User: The target is a bacterial DUF1330 domain-containing protein.

Target sequence: MPAYVVGQVVVHDSEAYDEYRKRATATVEKFGGRFLARGGRVINLEGEEPATCNVILEFDSLETIEQWFSSPEYQDAKAYRDNVSVGNFMALEGL

Starting nanobody, numbered sequentially: QVQLQESGGGLVQPGGSLRLSCAASGTDLSRNINGWYRQAPGKERELVASIPRSGKANYAESVEGRFTISRDNVKNTLYLQMNSLKPEDTAMYYCRDFNSQSWGQGTQVTVSS

The two are predicted to dock like this:
């Protein structure tokens, strides 16, 4: 069953966040993930104003997502965004 | 309220061993990804080991083969067994439940002759 990561992020420093994107992309590829949506246009359909920077990733499974997210490689990349963005990340099981 | 209490640090000679413990309350460690971080003087905090809900534990390259992370779900306690310690392992060690945004006070590990 495929699984998905949904990230919803407000970015405060775009240069530092771009450093995160570059480094994170390499880790996504290493764990066999792919981007389905990445920083594209956002239309608010209902509810509170959405985050301005949104990502959807696809991986082989929830287990793969946990291995990726908990890896030292990804966590080293994530440190570049910790002080320059605020957001939520979740993993969802697919059909 | 999530509380994480690290213990087990101390002064040890190179080549020695220590076992760190992290007692948790206000959260169930078995439901989340957990990890051990360290921060040496003048350096950024870094992840050294993590244990996901499922799958294999992960280790930083610098500690692989020497450190072992484990979790006791009955005691709700996270452990880090540190073997073959080197002066470079000197740091404040922190445990973390990845769902938490807070850091505890940590436990000091000092490796010197």
């Amino acid at each position: 069953m495929p699984a998905y990561v949904v990230g919803q992020v407000v970015v405060h420093d775009s240069e530092a966040y771009d450093e995160y994107r570059k480094r994170a992309t390499a880790t996504v590829e290493k764990f066999g993930g792919r981007f389905l949506a990445r920083g594209g246009r956002v239309i608010n359909l209902e509810g509170e104003e959405p985050a301005t920077c949104n990502v959807i990733l696809e991986f082989d499974s929830l287990e793969t997502i946990e291995q990726w997210f908990s890896s030292p490689e990804y966590q080293d990349a994530k440190a570049y965004r910790d002080n320059v963005s605020v957001g939520n990340f979740m993993a969802l099981e697919g059909l | 309220q999530v509380q994480l209490q690290e213990s087990g640090g101390g002064l040890v000679q190179p080549g020695g061993s220590l076992r760190l413990s992290c007692a948790a309350s206000g959260t169930d460690l078995s439901r989340n990804i957990n990890g051990w971080y360290r921060q040496a003087p003048g350096k950024e905090r870094e992840l050294v080991a993590s244990i996901p809900r499922s799958g294999k534990a992960n280790y930083a390259e610098s500690v692989e083969g020497r450190f072992t992370i484990s979790r006791d779900n009955v005691k709700n306690t996270l452990y880090l067994q540190m073997n073959s310690l080197k002066p470079e392992d000197t740091a404040m060690y922190y445990c973390r439940d990845f769902n938490s945004q807070s850091w505890g006070q940590g436990t000091q590990v000092t490796v010197s002759s």

Model: Every structure and change in binding discussed here comes from computer prediction, with nothing measured in the lab.

User: In the binder's CDR2, Pro52 rests on the target's Glu66, Ser54 grazes Glu66 and Gln67, and Tyr59 grazes Pro72. With P52R, S54R and Y59G, would binding get stronger?

Model: No, it is predicted to weaken, and no reliable bound arrangement emerges. Arginines could complement the nearby glutamates, but their bulk, or the flexibility of glycine, may unsettle the loop. The starting sequence remains the parent.

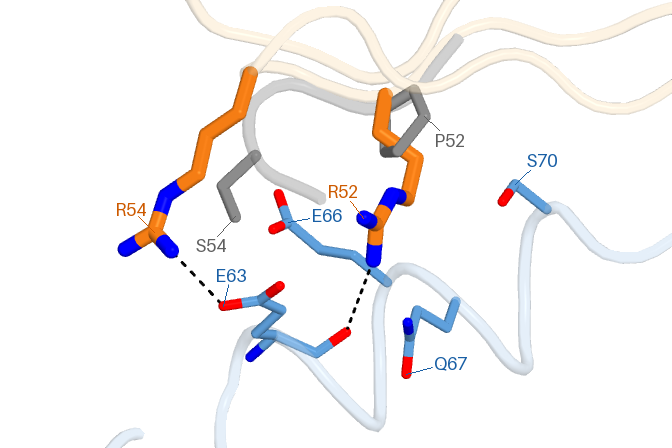
P52R and S54R near the target's Glu63, Glu66, Gln67 and Ser70, with old side chains gray, new ones orange and target residues blue. The close-ups each come from a single predicted structure, whose polar contacts are dashed; the text counts only contacts that most of the models share.

User: Suppose S50L, K56S and N58Q are introduced into CDR2. Ser50 hydrogen-bonds to the backbone of the target's Ser70, Lys56's backbone bonds to Gln67, and Asn58 bonds to Ser70 while touching Ser71. What happens?

Model: Predicted binding weakens, with no dependable placement on the target. Leucine lacks serine's hydroxyl and glutamine reaches farther than asparagine, so the bonds around Ser70 may be disrupted.

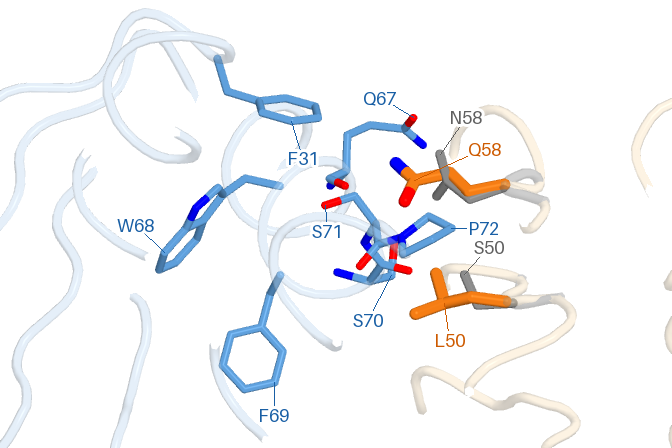
N58Q and S50L, overlaid on the parent's pose, near the target's Gln67, Ser70, Ser71 and Pro72.

User: Is binding lost with R53H, N58R and F98Y? The binder's Arg53 skims the target's Glu66, Asn58 bonds to Ser70, and Phe98 in CDR3 lies against Phe69, Ser70 and Gln75.

Model: Yes, modelled binding declines, and the docking becomes uncertain. Arginine may be too long for position 58, and tyrosine brings a hydroxyl into a packing site, but the effects can't be separated.

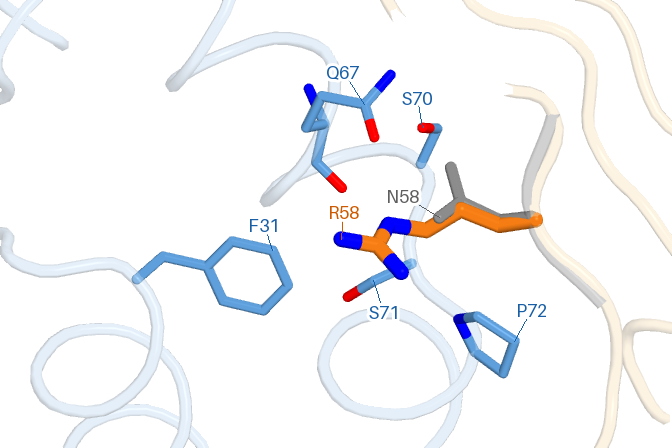
N58R, overlaid on the parent's pose, beside the target's Gln67, Ser70, Ser71 and Pro72.

User: Does a design with S50G, P52N and Y59R hold on more tightly? It replaces the residues bonding to the target's Ser70, resting on Glu66 and brushing Pro72, respectively.

Model: Seemingly not; its predicted grip loosens, leaving no convincing complex. Glycine gives up the hydrogen-bonding side chain at 50, and asparagine may pack less well than proline's nonpolar ring.

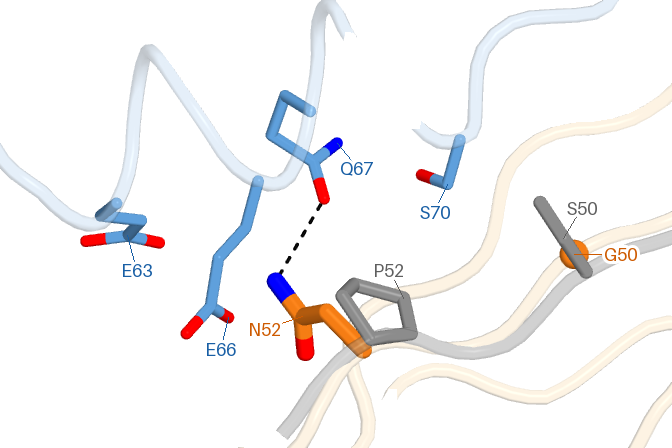
P52N and S50G near the target's Glu63, Glu66, Gln67 and Ser70.

User: The binder's Ser54 and Tyr59 make only glancing contact, the former with the target's Glu66 and Gln67, the latter with Pro72. Is S54E with Y59E an upgrade?

Model: No, a predicted downgrade, without a trustworthy pose. Both mutations add negative charge, and Glu54 would sit near the target's Glu63 and Glu66, so repulsion is plausible.

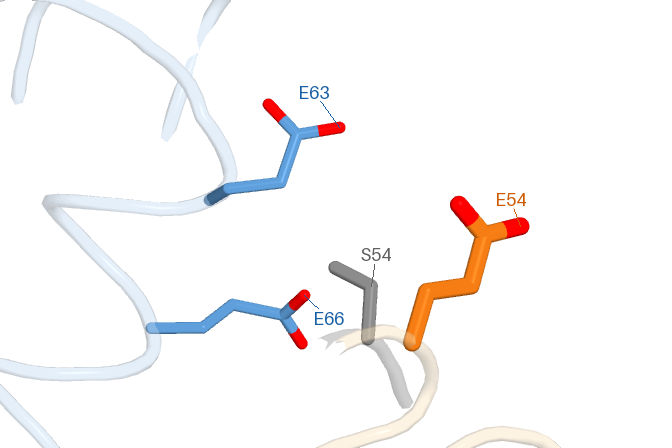
S54E beside the target's Glu63 and Glu66.

User: S50E alone replaces the serine that bonds to the backbone of the target's Ser70. Is this design a weaker or stronger partner?

Model: Weaker, the prediction suggests, and its position on the target is unresolved. The site probably suits a small hydroxyl group and has little room for a long, charged side chain.

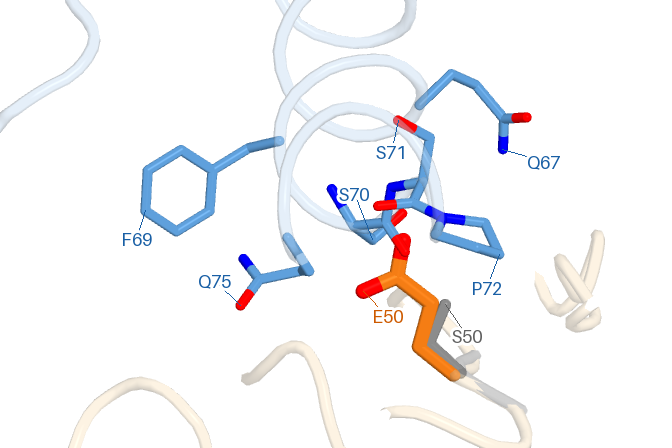
S50E, overlaid on the parent's pose, near the target's Phe69, Ser70, Ser71 and Gln75.

User: If the binder carried R53E, S54N and Y59I, would binding get stronger? The old residues lightly touch the target's Glu66, Glu66 and Gln67, and Pro72, respectively.

Model: No, it is expected to weaken, with no clear docking. Reversing the charge at 53 puts an acid near Glu66, a possible cause, though the other mutations may contribute. The parent sequence is still the starting one.

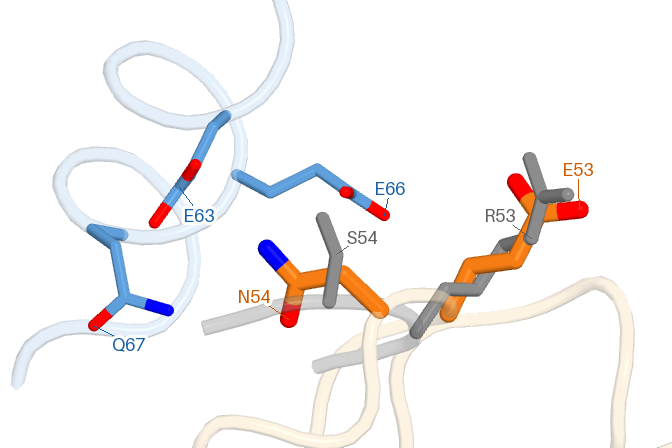
S54N and R53E near the target's Glu63, Glu66 and Gln67.

User: Suppose P52I and N99H are introduced. Pro52 rests on the target's Glu66, while Asn99 in CDR3 has no lasting contact. What happens to binding?

Model: It is predicted to improve greatly. Ile52 spreads across the target's Glu63, Glu66 and Gln67, while His99 makes no consistent contact. The binder's Ser50 gains a bond to Ser70's side chain, Asn58 gains one to Gln67's backbone, and Lys56 trades its backbone bond to Gln67 for contact with Glu63.

Isoleucine probably covers the nonpolar stems of these polar helix residues, although His99 could help indirectly. Both mutations enter the parent sequence.

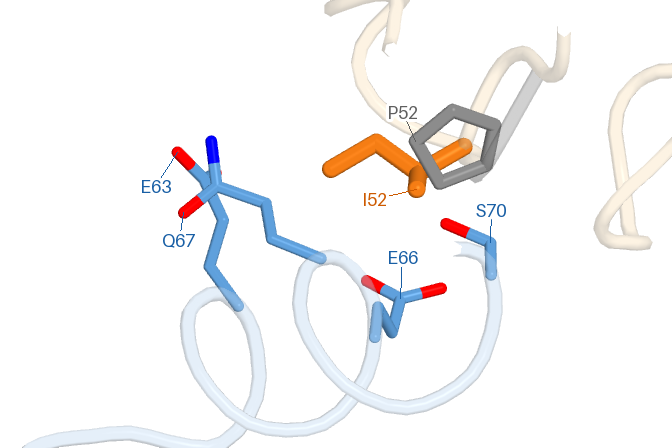
P52I beside the target's Glu63, Glu66, Gln67 and Ser70.

User: Now the binder's Ser50 bonds to the target's Ser70, Ile52 covers Glu63, Glu66 and Gln67, and Ser54 skims Glu63. Is binding lost with S50N, I52V and S54H?

Model: Yes, predicted binding falls sharply, and no credible complex forms. Valine offers less packing surface, while asparagine and histidine may crowd places that suit serine.

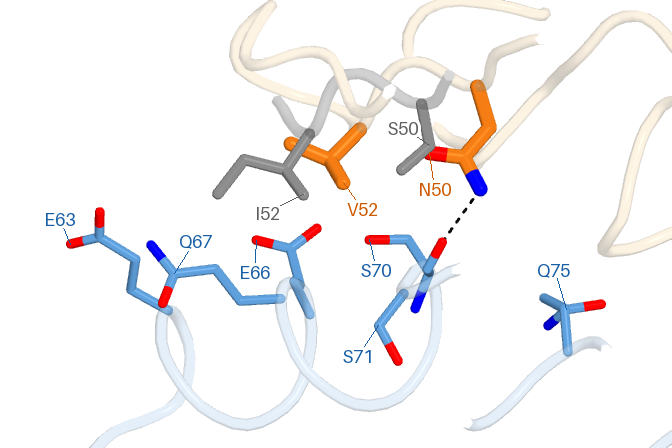
I52V and S50N near the target's Glu63, Glu66, Gln67 and Ser70.

User: Ile33 in the binder's CDR1 leans on the target's Glu66 and Ser70. Does the I33V design hold on more tightly?

Model: Seemingly not; its modelled grip loosens greatly, and its placement becomes unreliable. Valine is just one carbon smaller, which suggests that isoleucine's full reach matters, either against the helix or in supporting neighboring binder residues.

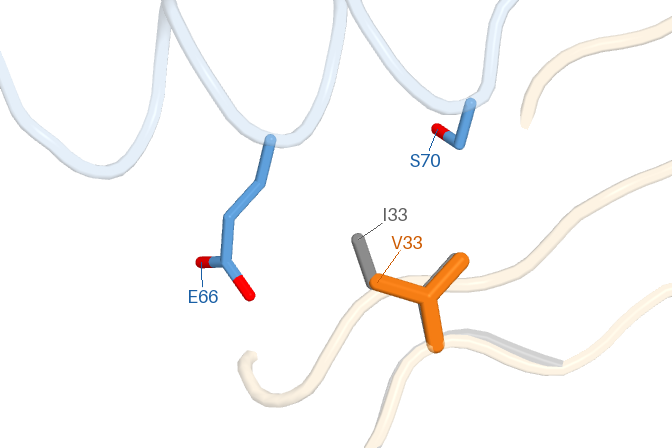
I33V, overlaid on the parent's pose, beside the target's Glu66 and Ser70.

User: The binder's Lys56 forms a salt bridge with the target's Glu63, while Ala57 and CDR3's Ser100 have no stable contacts. Is K56N with A57T and S100T an upgrade?

Model: Yes, a predicted upgrade. Asn56 hydrogen-bonds to Glu63, Thr57's backbone bonds to Gln67, and Thr100 stays out of contact. The binder's Asn58 also gains a bond to Gln67's side chain and packs against Gln67 and Pro72. The loop may settle closer to the helix, outweighing the lost salt bridge. All three mutations join the parent sequence.

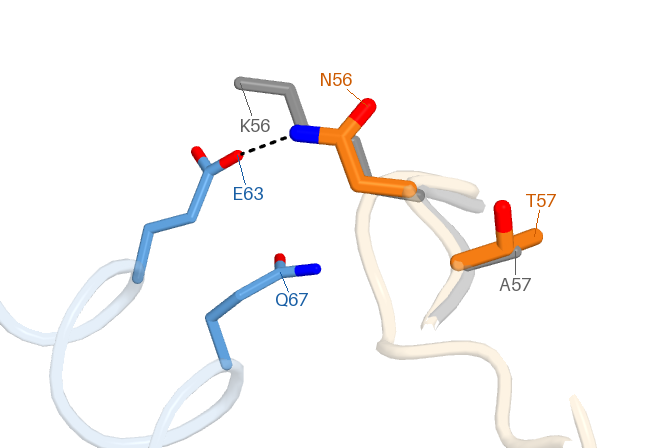
K56N and A57T beside the target's Glu63 and Gln67.

User: The binder's Arg53 now has a salt bridge to the target's Glu66, Thr57's backbone bonds to Gln67, and Phe98 meets Phe69, Ser70 and Gln75. Do R53Y, T57V and F98I make a weaker or stronger partner?

Model: Much weaker, according to the prediction, with no settled pose. Losing both the positive charge at 53 and the flat ring at 98 could explain it, though valine may also alter the loop.

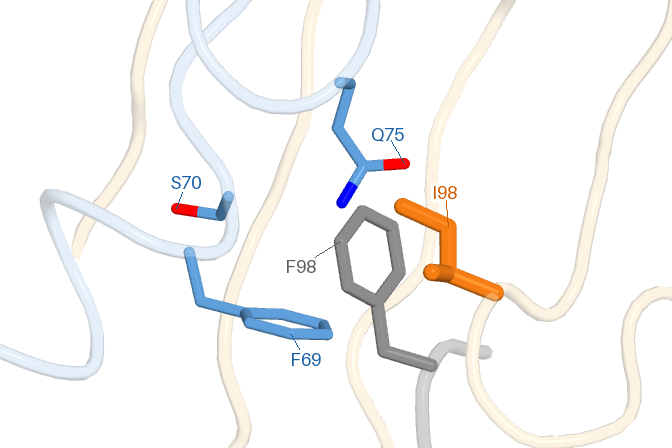
F98I beside the target's Phe69, Ser70 and Gln75.

User: If the binder carried R53K and N58Y, would binding get stronger? Arg53 pairs with the target's Glu66, and Asn58 bonds to Gln67 and Ser70 while touching Ser71 and Pro72.

Model: No, it is predicted to weaken severely, and the docking is in doubt. Lysine keeps the positive charge, so suspicion falls more on tyrosine, which cannot reproduce asparagine's compact bonding. This pair alone can't settle that.

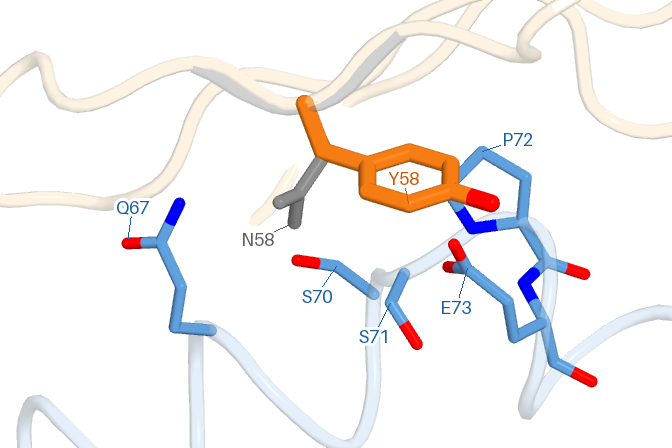
N58Y, overlaid on the parent's pose, near the target's Gln67, Ser70, Ser71 and Pro72.

User: Suppose S54T, N56D and N58S are introduced. Ser54 and Asn56 both hydrogen-bond to the target's Glu63, and Asn58 bonds to Gln67 and Ser70. What happens?

Model: Binding is expected to drop steeply. Thr54 keeps its bond to Glu63. Asp56 bonds to Gln67 but sits close to Glu63's like charge, and Ser58 only brushes Ser71 and Pro72. The binder also loses Ser50's bond to Ser70's side chain and Thr57's bond to Gln67. Repulsion and a side chain too short at 58 probably combine.

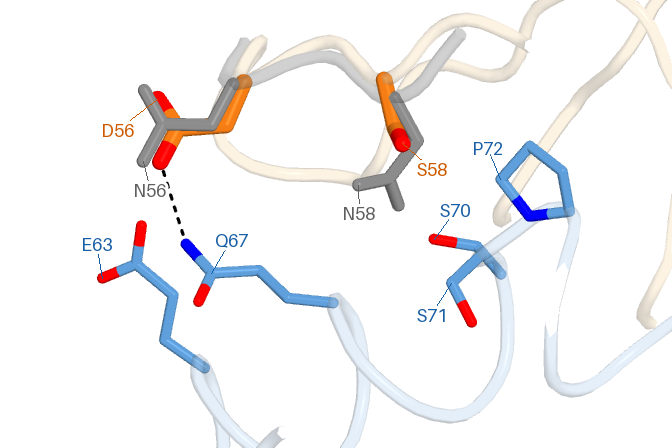
N58S and N56D near the target's Glu63, Gln67, Ser70, Ser71 and Pro72.

User: Is binding lost with Y59D and F98L? The binder's Tyr59 grazes the target's Pro72, and Phe98 lies against Phe69, Ser70 and Gln75.

Model: Yes, computed binding declines heavily. Asp59 still grazes Pro72, while Leu98 keeps Ser70 and Gln75 but misses Phe69. The binder's Thr57 loses its bond to Gln67, and Asn58 stops packing on Gln67 and Ser71. The aromatic contact may matter, and Tyr59 may help hold CDR2 in shape.

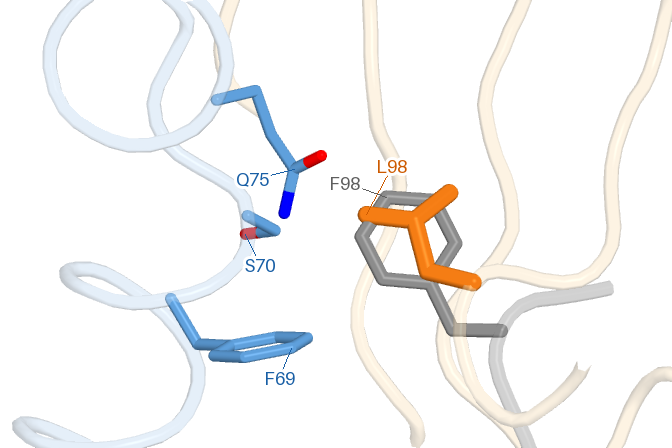
F98L beside the target's Phe69, Ser70 and Gln75.

User: Does a design with S54G, T57Y and F98W hold on more tightly? Ser54 bonds to the target's Glu63, Thr57's backbone to Gln67, and Phe98 touches Phe69, Ser70 and Gln75.

Model: Seemingly not; its predicted grip is far looser, with no believable bound arrangement. Glycine removes the hydroxyl that bonds to Glu63, and either larger aromatic residue may fit poorly.

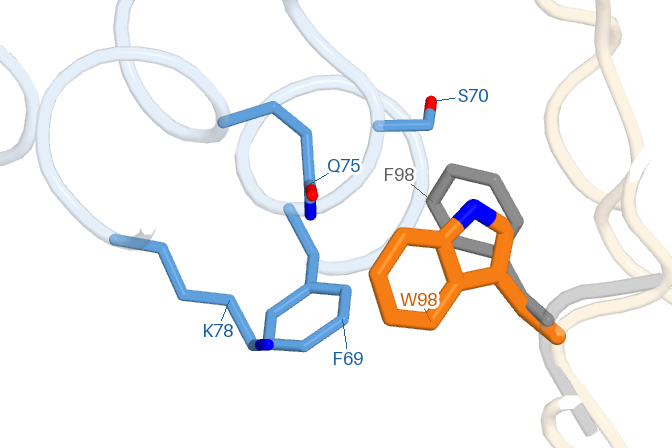
F98W, overlaid on the parent's pose, near the target's Phe69, Ser70, Gln75 and Lys78.

User: Gln101 in the binder's CDR3 makes no persistent contact with the target. Is Q101N an upgrade?

Model: Yes, the prediction makes it an upgrade. Asn101 has no regular contact either, but the binder's Arg96 gains a hydrogen bond to the target's Gln75. The shorter side chain may let CDR3 shift, though the contacts don't show how. Q101N is carried into the parent sequence.

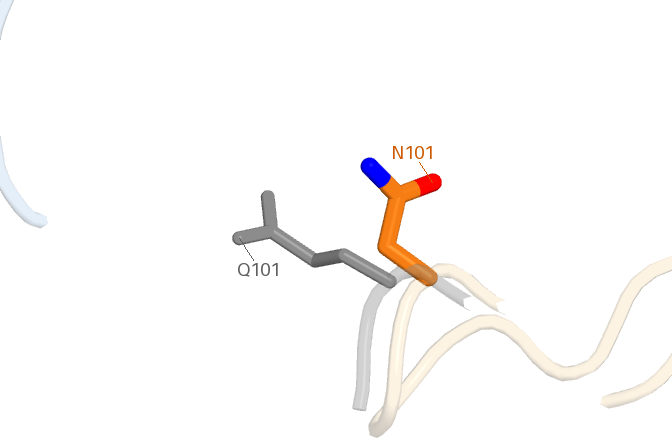
Q101N, with no target residue close enough to be drawn.

User: N58Y on its own replaces the asparagine that bonds to the target's Gln67 and Ser70 and touches Ser71 and Pro72. Is this a weaker or stronger partner?

Model: Far weaker, it appears from the prediction, and no secure pose is found. Here the substitution is enough by itself. Asparagine's small amide both donates and accepts hydrogen bonds, and a bulky ring probably displaces that network.

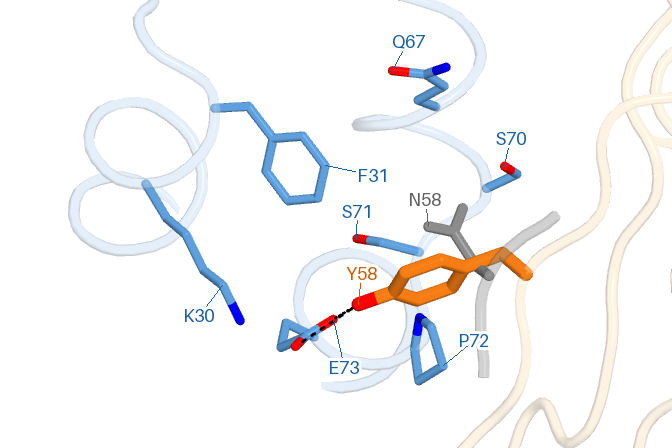
N58Y near the target's Gln67, Ser70, Ser71, Pro72 and Glu73.

User: If the binder carried I52L, N56R and T57A, would binding get stronger? Ile52 covers the target's Glu63, Glu66 and Gln67, Asn56 bonds to Glu63, and Thr57's backbone bonds to Gln67.

Model: No, it is predicted to weaken greatly. Leu52 touches the same residues, but Arg56 bonds to and packs against Gln67 instead of Glu63, and Ala57 loses contact. The binder's Asn58 loses its bond to Ser70's backbone and its packing on Gln67 and Pro72. The changes at 56 and 57 may shift the loop, though leucine isn't cleared.

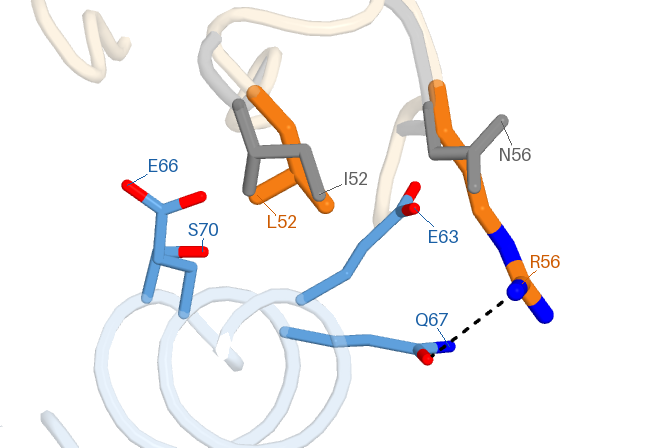
I52L and N56R near the target's Glu63, Glu66, Gln67 and Ser70.

User: Which design comes out best, and what does this target want from a binder?

Model: The best carries P52I, K56N, A57T, N99H, S100T and Q101N. Its predicted binding is far better than the starting design's, though the modelled interface is only moderately certain.

Final sequence: QVQLQESGGGLVQPGGSLRLSCAASGTDLSRNINGWYRQAPGKERELVASIIRSGNTNYAESVEGRFTISRDNVKNTLYLQMNSLKPEDTAMYYCRDFHTNSWGQGTQVTVSS

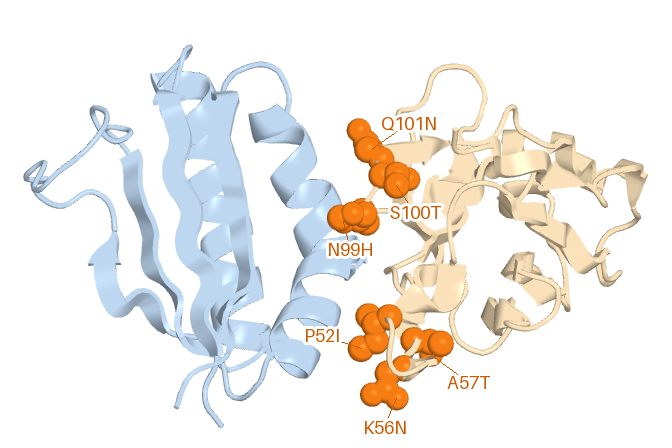
The whole final complex, with the target pale blue, the binder pale orange and side chains that differ from the start as orange spheres.

The predictions favor a close fit along the target's largely helical stretch from Glu63 to Gln75. The binder's Ile33 packs against Glu66, Ile52 against Glu63, Glu66 and Gln67, and Phe98 against Phe69, Ser70 and Gln75. In the framework, Leu47 and Ala60 touch Pro72.

Small, neutral, polar side chains appear to suit most of CDR2: Ser50 for the target's Ser70, Ser54 and Asn56 for Glu63, Thr57 with its backbone bonded to Gln67, and Asn58 for both Gln67 and Ser70. The binder's Arg53 supplies a positive charge for Glu66, while Tyr37 and Arg96 bond to Gln75.

Single mutations argue most directly against shortening Ile33, putting glutamate at 50 or placing tyrosine at 58. Combined mutations suggest, less firmly, avoiding acids near the target's Glu63 and Glu66 and keeping the binder's Tyr59 and Phe98.